A nanobody on a DNA-binding protein: questions at the interface

The surface this binder covers is mostly helical, and it is mixed in character. One part is greasy and aromatic, one part carries positive charge, and a single acidic residue stands close by. The target is a DNA-binding protein, possibly one domain of it, and the binder is a nanobody. Numbering runs sequentially along each chain.

Target sequence: MSEILTPKEVQKKYDWSYMTWYRKREECLVSPYKDAIVMESQRRCHVKAKRFEEFLEWKSQQIYNEQFGLV

Starting binder, the first template: EVQLVESGGGLVQTGDSLRLSCAASGSISFKFFAAWFRQAPGKQRELVARVNIGGEAAYADFAKVRFTISRDTAKQTVYLQMSSLRPEDTAVYYCAVIVNEDFYWGQGTQVTVSS

Predicted structure:
Amino acid sequence: MSEILTPKEVQKKYDWSYMTWYRKREECLVSPYKDAIVMESQRRCHVKAKRFEEFLEWKSQQIYNEQFGLV
Amino acid sequence: EVQLVESGGGLVQTGDSLRLSCAASGSISFKFFAAWFRQAPGKQRELVARVNIGGEAAYADFAKVRFTISRDTAKQTVYLQMSSLRPEDTAVYYCAVIVNEDFYWGQGTQVTVSS
């Protein structure tokens, strides 16, 4: 079951500023996980919570692979 | 949003054990990736151990027998258990964490191993 969140609910869940949320949303929209962000109008969107969590984990795994590589 | 504080370093003798801790200030209620790095004077920083989001650990060659990385998500803490310490393990040890795409470093804790 997929929970739906508003942008303010996302910010509260992750303890993010608006600017941090905005950057993460923009990254998500150009990723394979862009369907996590559903535009309801020009000014409103909702977030599929589980899909967005998958995006964050996917992106975090890439950072881990790049930064925590063993020789 | 998150600050990491390392502890448990100090002066020990060859053959001793130490457990390093890295506690997160603030709330990390999410799964996270973690690693320990070290840097000796005049040398480049090097990875010691890492743990994937699912709990799988990996180690540098010099560490894979003597060191163990672990984490306690309830306490928001990452550990490095070091055994059979040698003078060449002398370094500042840093923890690092990735949470929801954000990368955090600790300030480091000194480990000094005398012969």

On the target, the aromatic part is Tyr64 and Phe68, with Ile63 and Leu70 nearby. The positive part is Arg23 and Lys24, and the acidic residue is Glu57. The starting binder meets Tyr64 and Phe68 with Arg50, Ile98 and several neighbours, and meets Lys24 with Glu101 and Asp102. Every structure and every verdict on binding here is computed; nobody has measured any of it. Each step tries two mutations together on the template, the best design so far.

Q: We start with isoleucine 28 to threonine and phenylalanine 103 to isoleucine, both in the binder's loops. If this pair were adopted, would it be worth keeping for binding purposes?

A: Yes, predicted binding improves, and both mutations join the template. Residue 28, in CDR1, has no steady target contact before or after. In CDR3, Phe103 packs on the target's Gln67 and Phe68; Ile103 keeps both and adds Ile63. A compact greasy side chain probably suits this greasy spot, though the pair is not separated.

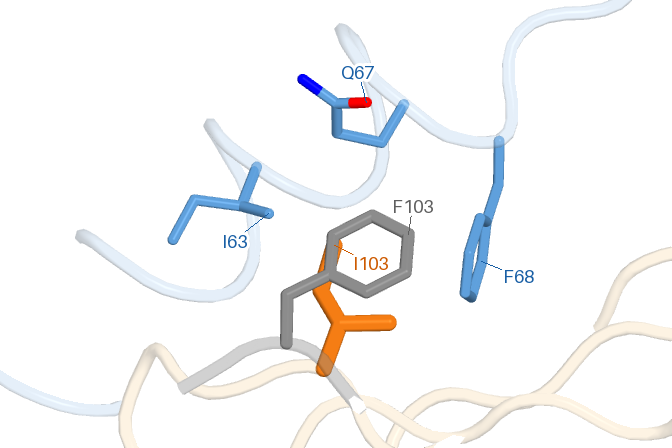
Phenylalanine 103 (gray) to isoleucine (orange) on the binder, beside the target's Ile63, Gln67 and Phe68 (blue). These views use one predicted model apiece and draw its polar contacts as dashes; a bond that most other predictions lack is treated as absent in the text.

Q: Now CDR2: isoleucine 53 to leucine and tyrosine 59 to histidine. Would they strengthen how the binder grips the target?

A: No, predicted binding stays roughly where it was, and the template stands. Leu53 rests on the target's Glu57 just as Ile53 does, and residue 59 only grazes Leu70 in either form. Leucine and isoleucine are similar in size and greasiness, which likely explains the small effect.

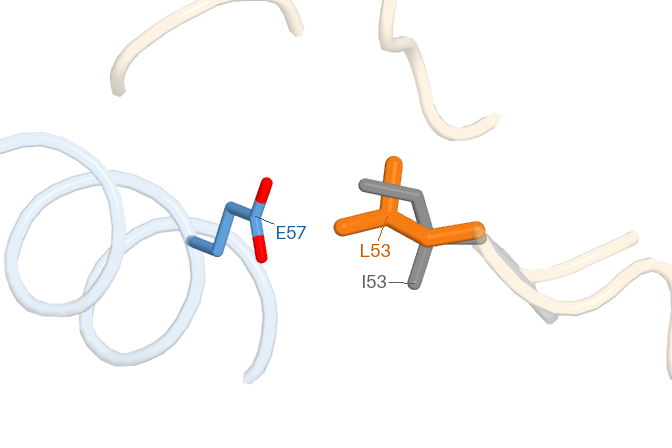
Isoleucine 53 to leucine on the binder, beside the target's Glu57.

Q: Next, lysine 31 to glutamate in CDR1 and isoleucine 103 to aspartate in CDR3. Does this pair render the binder less effective at binding the target?

A: Yes, far less effective by prediction, and the template is unchanged. Lys31 forms a salt bridge with the target's Glu57, while Ile103 sits against Ile63, Gln67 and Phe68. The model offers no dependable placement for the new pair. Glutamate would set negative against negative, and aspartate would put a charge among greasy neighbours; either could plausibly do the harm.

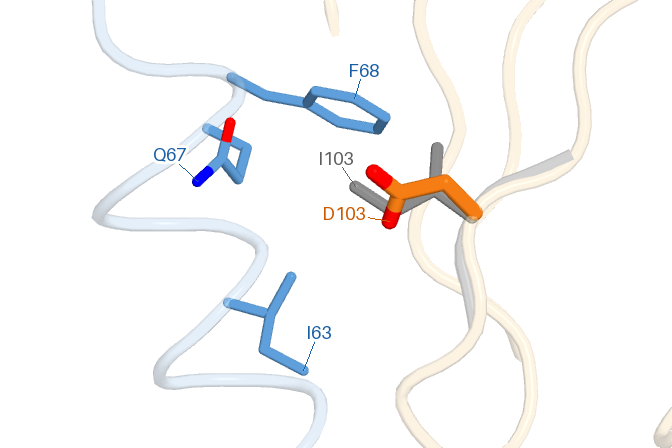
Isoleucine 103 to aspartate, laid onto the earlier design's pose, near the target's Ile63, Gln67 and Phe68.

Q: Consider two small neighbours in CDR1: alanine 34 to isoleucine and alanine 35 to phenylalanine. Is the pair worth keeping for binding purposes?

A: No, predicted binding declines sharply, and the template stays. Ala35 packs on the target's Phe68, while Ala34 only brushes Tyr64 and Phe68. With both enlarged, the complex has no reliable modelled arrangement. The likely trouble is bulk where there is little room, but the pair doesn't say which residue matters more.

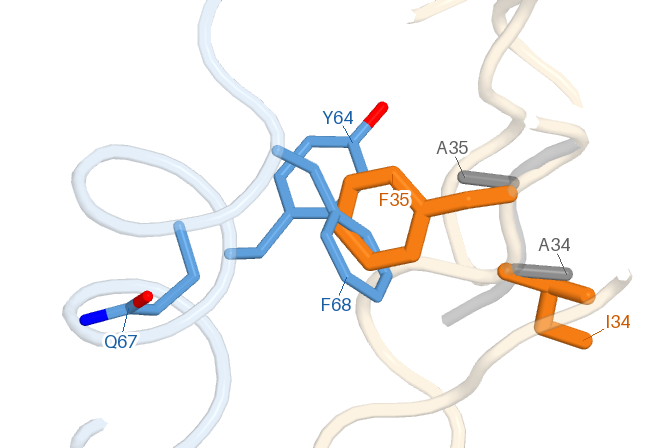
Alanine 34 to isoleucine and alanine 35 to phenylalanine, laid onto the earlier design's pose, near the target's Tyr64, Gln67 and Phe68.

Q: In CDR3, take isoleucine 98 to valine with glutamate 101 to tyrosine. Would they strengthen the grip?

A: No, they weaken it greatly in the prediction, and the template holds. Ile98 packs on the target's Ser60, Ile63, Tyr64 and Phe68. Glu101 has a salt bridge with Lys24 and a backbone hydrogen bond to Ser60, though it also lies near the like-charged Glu27. The new pair has no trustworthy pose. Tyrosine gives up the negative charge that faces Lys24, a possible cause.

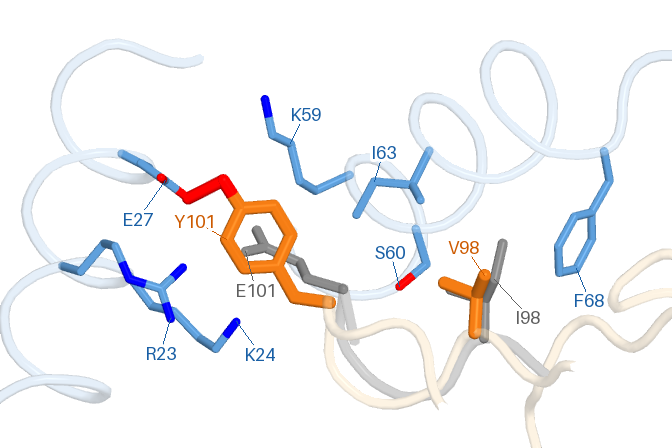
Isoleucine 98 to valine and glutamate 101 to tyrosine on the binder, near target residues including Lys24, Ser60, Ile63 and Phe68.

Q: What of isoleucine 53 to phenylalanine in CDR2 and asparagine 100 to aspartate in CDR3? Do they render the binder less effective?

A: Yes, much less effective as modelled, so neither is kept. Ile53 packs on the target's Glu57, and Asn100 on Tyr14 and Leu56. Neither new side chain can be placed with confidence. Aspartate brings a full charge next to greasy Leu56, which may hurt, but the larger residue 53 could share the blame.

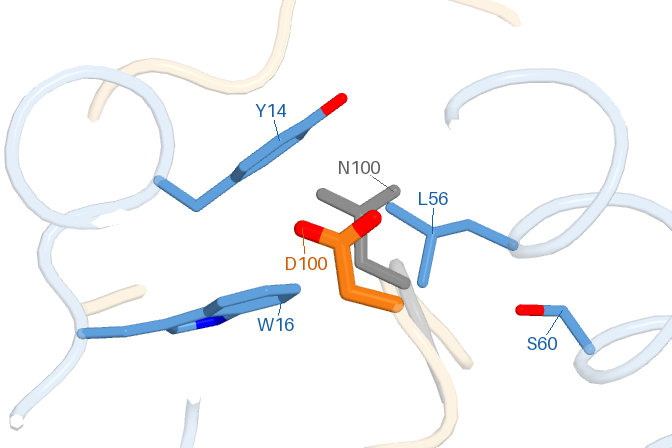
Asparagine 100 to aspartate, laid onto the earlier design's pose, near the target's Tyr14, Trp16, Leu56 and Ser60.

Q: Back in CDR1, serine 27 to phenylalanine comes with phenylalanine 33 to leucine. If adopted, would they be worth keeping?

A: No, binding is expected to decline, and the template remains. Ser27 has only a glancing contact with the target's Asp15, and Phe27 has none that lasts. Leu33 still touches Ser60, Gln61 and Tyr64, as Phe33 does, but it lacks the aromatic ring, a plausible loss beside Tyr64.

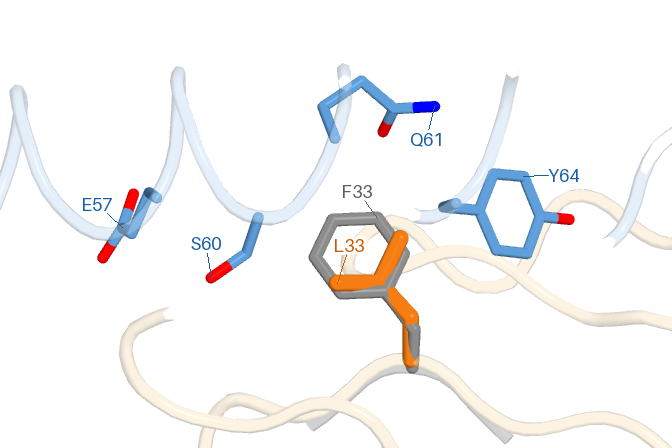
Phenylalanine 33 to leucine on the binder, beside the target's Glu57, Ser60, Gln61 and Tyr64.

Q: Two CDR2 mutations follow: arginine 50 to histidine and isoleucine 53 to tyrosine. Would they strengthen how the binder holds the target?

A: No, the predicted grip is far weaker, and the template is kept. His50 retains a hydrogen bond to the target's Tyr64 and packs on Phe68 and Leu70, but the side chain's hydrogen bond to the backbone of Phe68 is gone. Tyr53 still meets Glu57. So large a drop is not fully explained by these contacts.

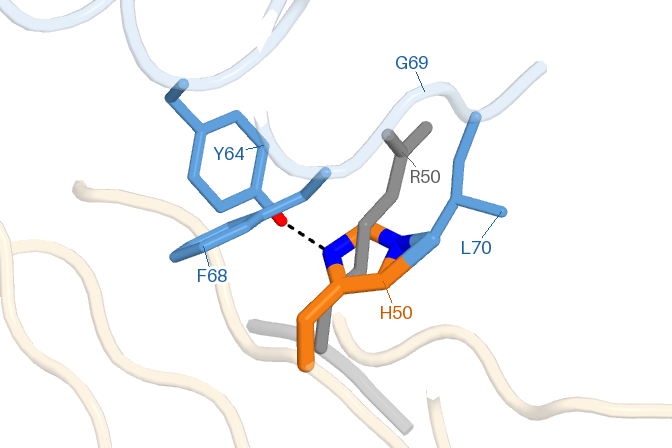
Arginine 50 to histidine on the binder, beside the target's Tyr64, Phe68, Gly69 and Leu70.

Q: Phenylalanine 33 changes again, this time to histidine, along with isoleucine 53 to leucine. Does the pair make the binder less effective?

A: Yes, far less effective by prediction, and the template stays. His33 even gains a hydrogen bond to the target's Ser60 while still packing on Gln61 and Tyr64. Elsewhere, Asn100 loses Tyr14, and Glu101 loses Leu56 and its backbone hydrogen bond to Ser60. Leucine 53 made little difference in its earlier pairing, so the more polar histidine is the likelier problem.

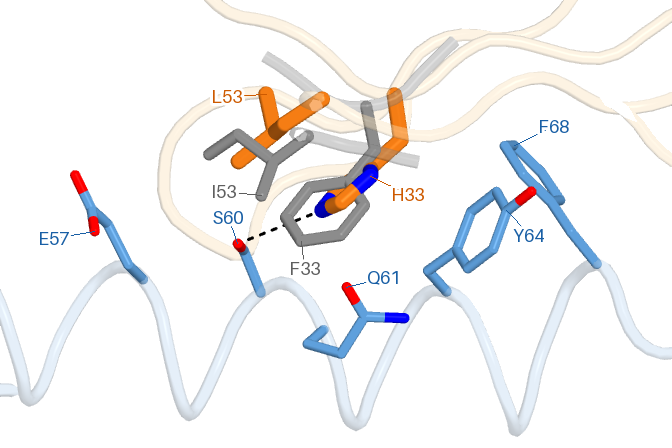
Phenylalanine 33 to histidine and isoleucine 53 to leucine on the binder, near the target's Glu57, Ser60, Gln61, Tyr64 and Phe68.

Q: Two basic residues go at once: lysine 31 to tyrosine and arginine 50 to asparagine. Is this worth keeping for binding purposes?

A: No, predicted binding falls steeply, and the template is untouched. Lys31 pairs with the target's Glu57, and Arg50 hydrogen-bonds to Tyr64 and to the backbone of Phe68. No believable pose comes back for the replacements. Both mutations remove positive charge, and the loss of the partner for Glu57 probably contributes.

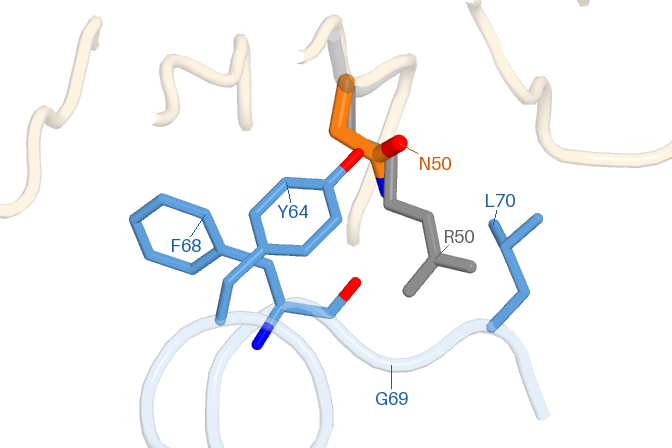
Arginine 50 to asparagine, laid onto the earlier design's pose, near the target's Tyr64, Phe68, Gly69 and Leu70.

Q: Now asparagine 52 to aspartate in CDR2 and glutamate 101 to glycine in CDR3. Would they strengthen the grip?

A: Yes, the model predicts stronger binding, and both enter the template. Asp52 still packs on the target's Tyr64 but loses a backbone hydrogen bond to it. Gly101 gives up the salt bridge with Lys24, yet its backbone hydrogen-bonds to Lys24 and Ser60, and the binder's Asp102 now pairs with Arg23 as well as Lys24. Removing a negative charge near Glu27 may help.

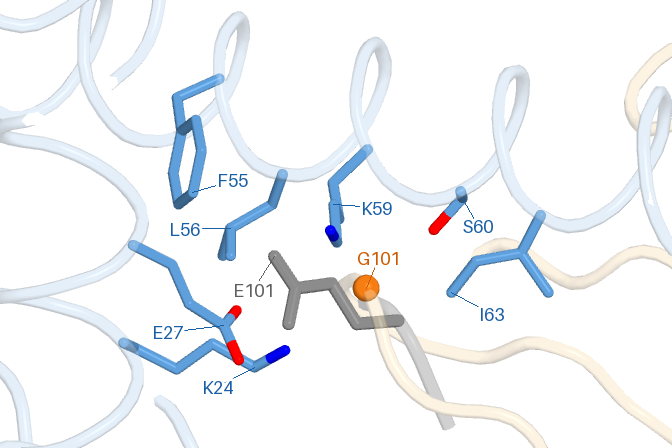
Glutamate 101 to glycine on the binder, near target residues including Lys24, Glu27, Leu56, Lys59 and Ser60.

Q: On this new template, try glycine 26 to arginine in CDR1 and aspartate 52 to glutamate. Is the binder less effective for it?

A: No; it is about equally effective in the prediction, so the template stays. Arg26 barely reaches the target's Asp15, and Glu52 packs on Tyr64 as Asp52 does. The charge at residue 52 is the same, so a small effect is unsurprising.

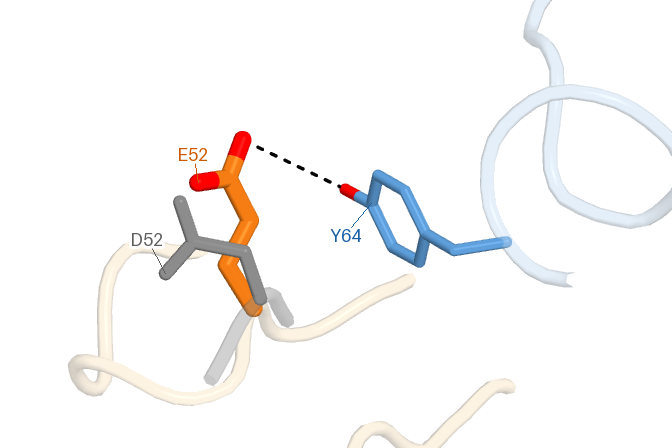
Aspartate 52 to glutamate on the binder, beside the target's Tyr64.

Q: Alanine 34 to leucine now joins isoleucine 103 to leucine. Would adopting them pay off in binding?

A: Not especially; predicted binding barely changes, and the template is kept. Leu34 has the same faint touch on the target's Phe68 as Ala34, and Leu103 keeps Ile63, Gln67 and Phe68. One greasy side chain seems to replace another comfortably at residue 103.

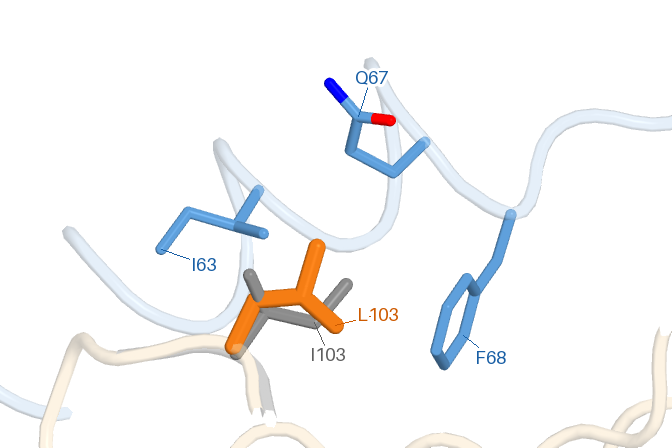
Isoleucine 103 to leucine on the binder, beside the target's Ile63, Gln67 and Phe68.

Q: Next door, aspartate 102 goes to histidine, and isoleucine 103 to phenylalanine. Would these strengthen the binder's hold?

A: No, the hold is predicted to weaken severely, and the template remains. Asp102 has salt bridges with the target's Arg23 and Lys24; His102 merely packs on Trp16 and Lys24. Phe103 keeps Ile63 and Phe68 but drops Gln67. Losing the negative charge opposite two basic residues is the likeliest reason, though residue 103 may add to it.

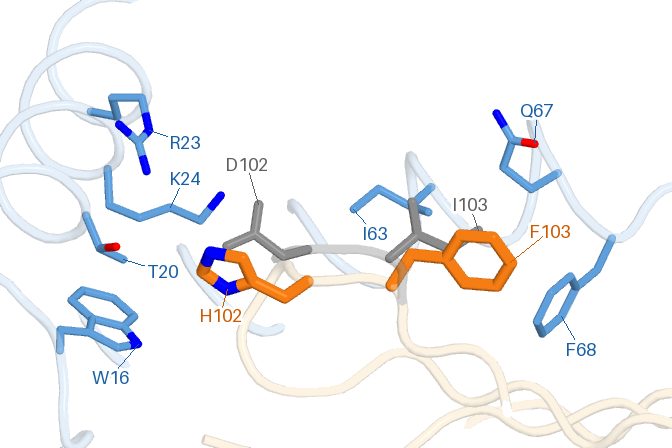
Aspartate 102 to histidine and isoleucine 103 to phenylalanine on the binder, near target residues including Trp16, Arg23, Lys24 and Phe68.

Q: Aspartate 52 to histidine is paired with isoleucine 98 to valine. Does that render the binder less effective?

A: No; the computed binding is about equal, and the template stands. His52 packs on the target's Tyr64 and gains a hydrogen bond to Gln61. Val98 keeps Ser60, Ile63 and Phe68 but loses Tyr64, perhaps because it is smaller. Valine 98 also appeared in the failed pairing with tyrosine 101, so the tyrosine now looks the likelier culprit there.

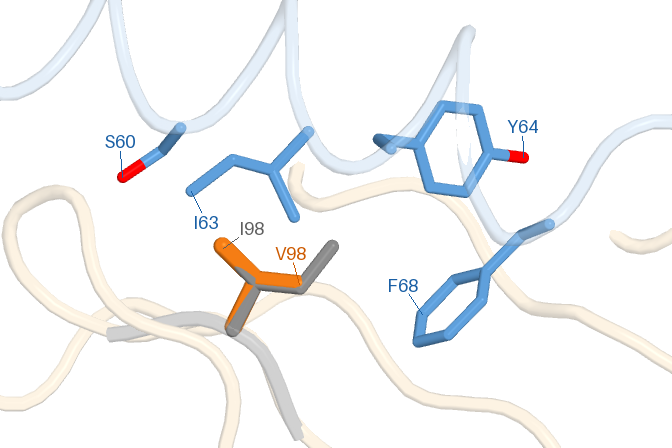
Isoleucine 98 to valine on the binder, beside the target's Ser60, Ile63, Tyr64 and Phe68.

Q: Glycine 26 to tryptophan comes with glycine 101 to glutamine. Is the pair worth keeping for binding purposes?

A: No, binding is predicted to decline, and the template is unchanged. Trp26 finds no steady partner. Gln101 gains a hydrogen bond to the target's Lys24 and packs on Phe55, Leu56 and Lys59, yet Asp102 loses its salt bridge with Arg23. That lost charge pairing may outweigh the new contacts.

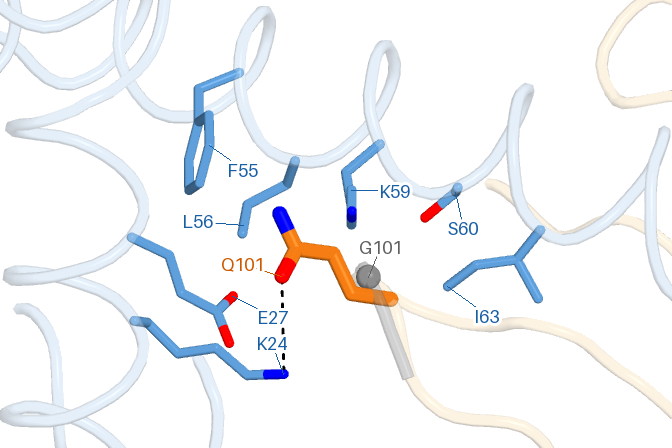
Glycine 101 to glutamine on the binder, near target residues including Lys24, Phe55, Leu56, Lys59 and Ser60.

Q: Two CDR3 mutations: alanine 96 to valine and isoleucine 98 to valine. Would they strengthen the grip?

A: No, predicted binding stays about level, and the template holds. Val96 still packs on the target's Phe68. Val98 again loses Tyr64 and keeps its other partners, while Asn100 gains a backbone hydrogen bond to Ser60. These are modest changes among greasy side chains, in line with the modest outcome.

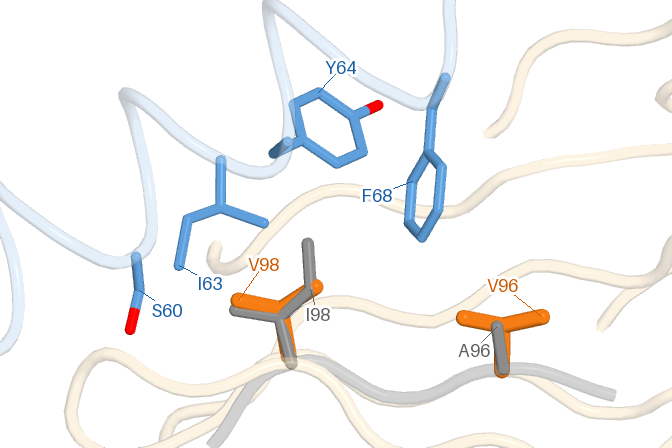
Alanine 96 to valine and isoleucine 98 to valine on the binder, near the target's Ser60, Ile63, Tyr64 and Phe68.

Q: What about arginine 50 to tyrosine together with glycine 101 to aspartate? Do they make the binder less effective?

A: Yes, drastically less effective in the prediction, and the template stays. Arg50 bonds to the target's Tyr64 and to the backbone of Phe68, and Gly101 uses its backbone to reach Lys24 and Ser60. The pair yields no pose worth trusting. Losing arginine's positive charge is one candidate cause, and the new side chain at residue 101 is another.

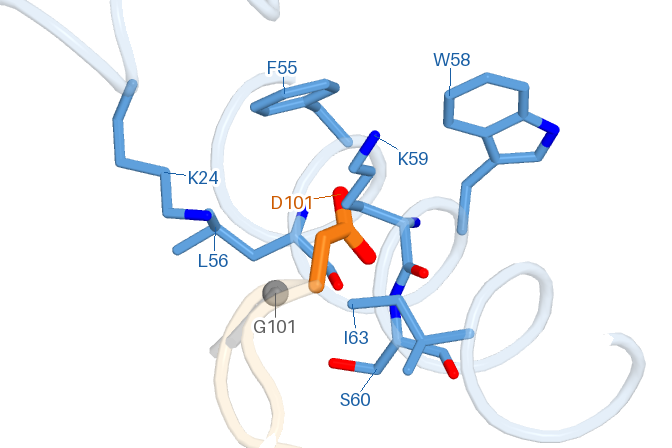
Glycine 101 to aspartate, laid onto the earlier design's pose, near target residues including Lys24, Leu56, Lys59 and Ser60.

Q: Finally, lysine 31 to arginine in CDR1 and isoleucine 98 to phenylalanine in CDR3. If adopted, are they worth keeping?

A: Yes, predicted binding improves, and both are carried forward. Arg31 keeps the salt bridge with the target's Glu57 and also packs on it. Phe98 gives up Ser60 but gains Gln67, while still meeting Ile63, Tyr64 and Phe68. A larger aromatic side chain probably suits this aromatic patch. Some contacts go, including Arg50's bond to the backbone of Phe68, so the gain is a net one.

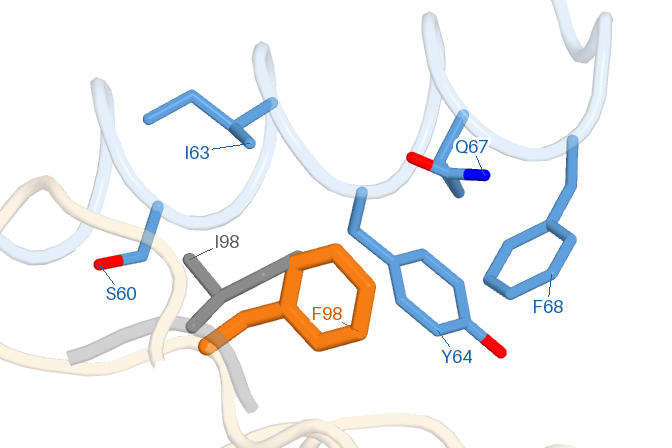
Isoleucine 98 to phenylalanine on the binder, near the target's Ser60, Ile63, Tyr64, Gln67 and Phe68.

This last template is the best design overall, and it is predicted to bind far better than the start. It carries six mutations: threonine 28, arginine 31, aspartate 52, phenylalanine 98, glycine 101 and isoleucine 103.

Final binder: EVQLVESGGGLVQTGDSLRLSCAASGSTSFRFFAAWFRQAPGKQRELVARVDIGGEAAYADFAKVRFTISRDTAKQTVYLQMSSLRPEDTAVYYCAVFVNGDIYWGQGTQVTVSS

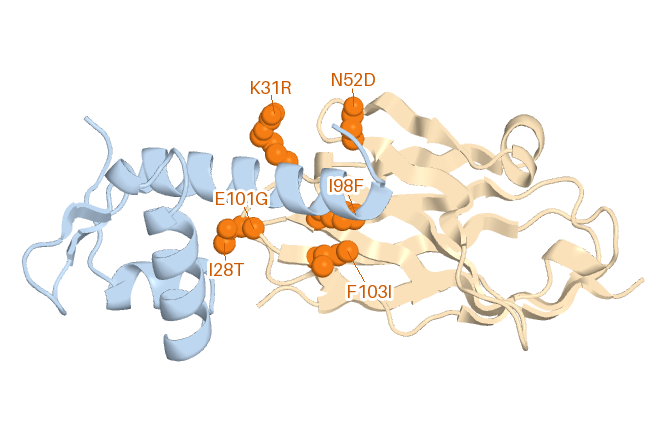
The whole final complex, with the target in pale blue, the binder in pale orange and the side chains that differ from the start as orange spheres.

So what does this target want from a binder? The predictions favor a greasy, partly aromatic centre against Ile63, Tyr64 and Phe68. Phenylalanine 33 belongs there, since leucine and histidine both fare worse in their pairs. Residue 98 accepts valine or isoleucine, and phenylalanine appears in the best design. Residue 103 favors isoleucine or leucine; aspartate there comes with a collapse, and phenylalanine never comes out ahead. Alanine 35 is best left small, though its one test was shared.

Around that centre, charge matters. Residue 31 should be positive, to face Glu57, and aspartate 102 should stay negative, to face Arg23 and Lys24. Arginine 50 looks hard to replace: histidine, asparagine and tyrosine all go with steep losses, always in company. Residue 101 seems best as glycine, working through its backbone. Residues 52 and 53 are more forgiving, with aspartate, glutamate and histidine nearly equal at 52, and leucine close to isoleucine at 53. What to avoid, then, is negative charge facing Glu57, charge buried in the greasy patch, and the loss of the charged partners at its edges.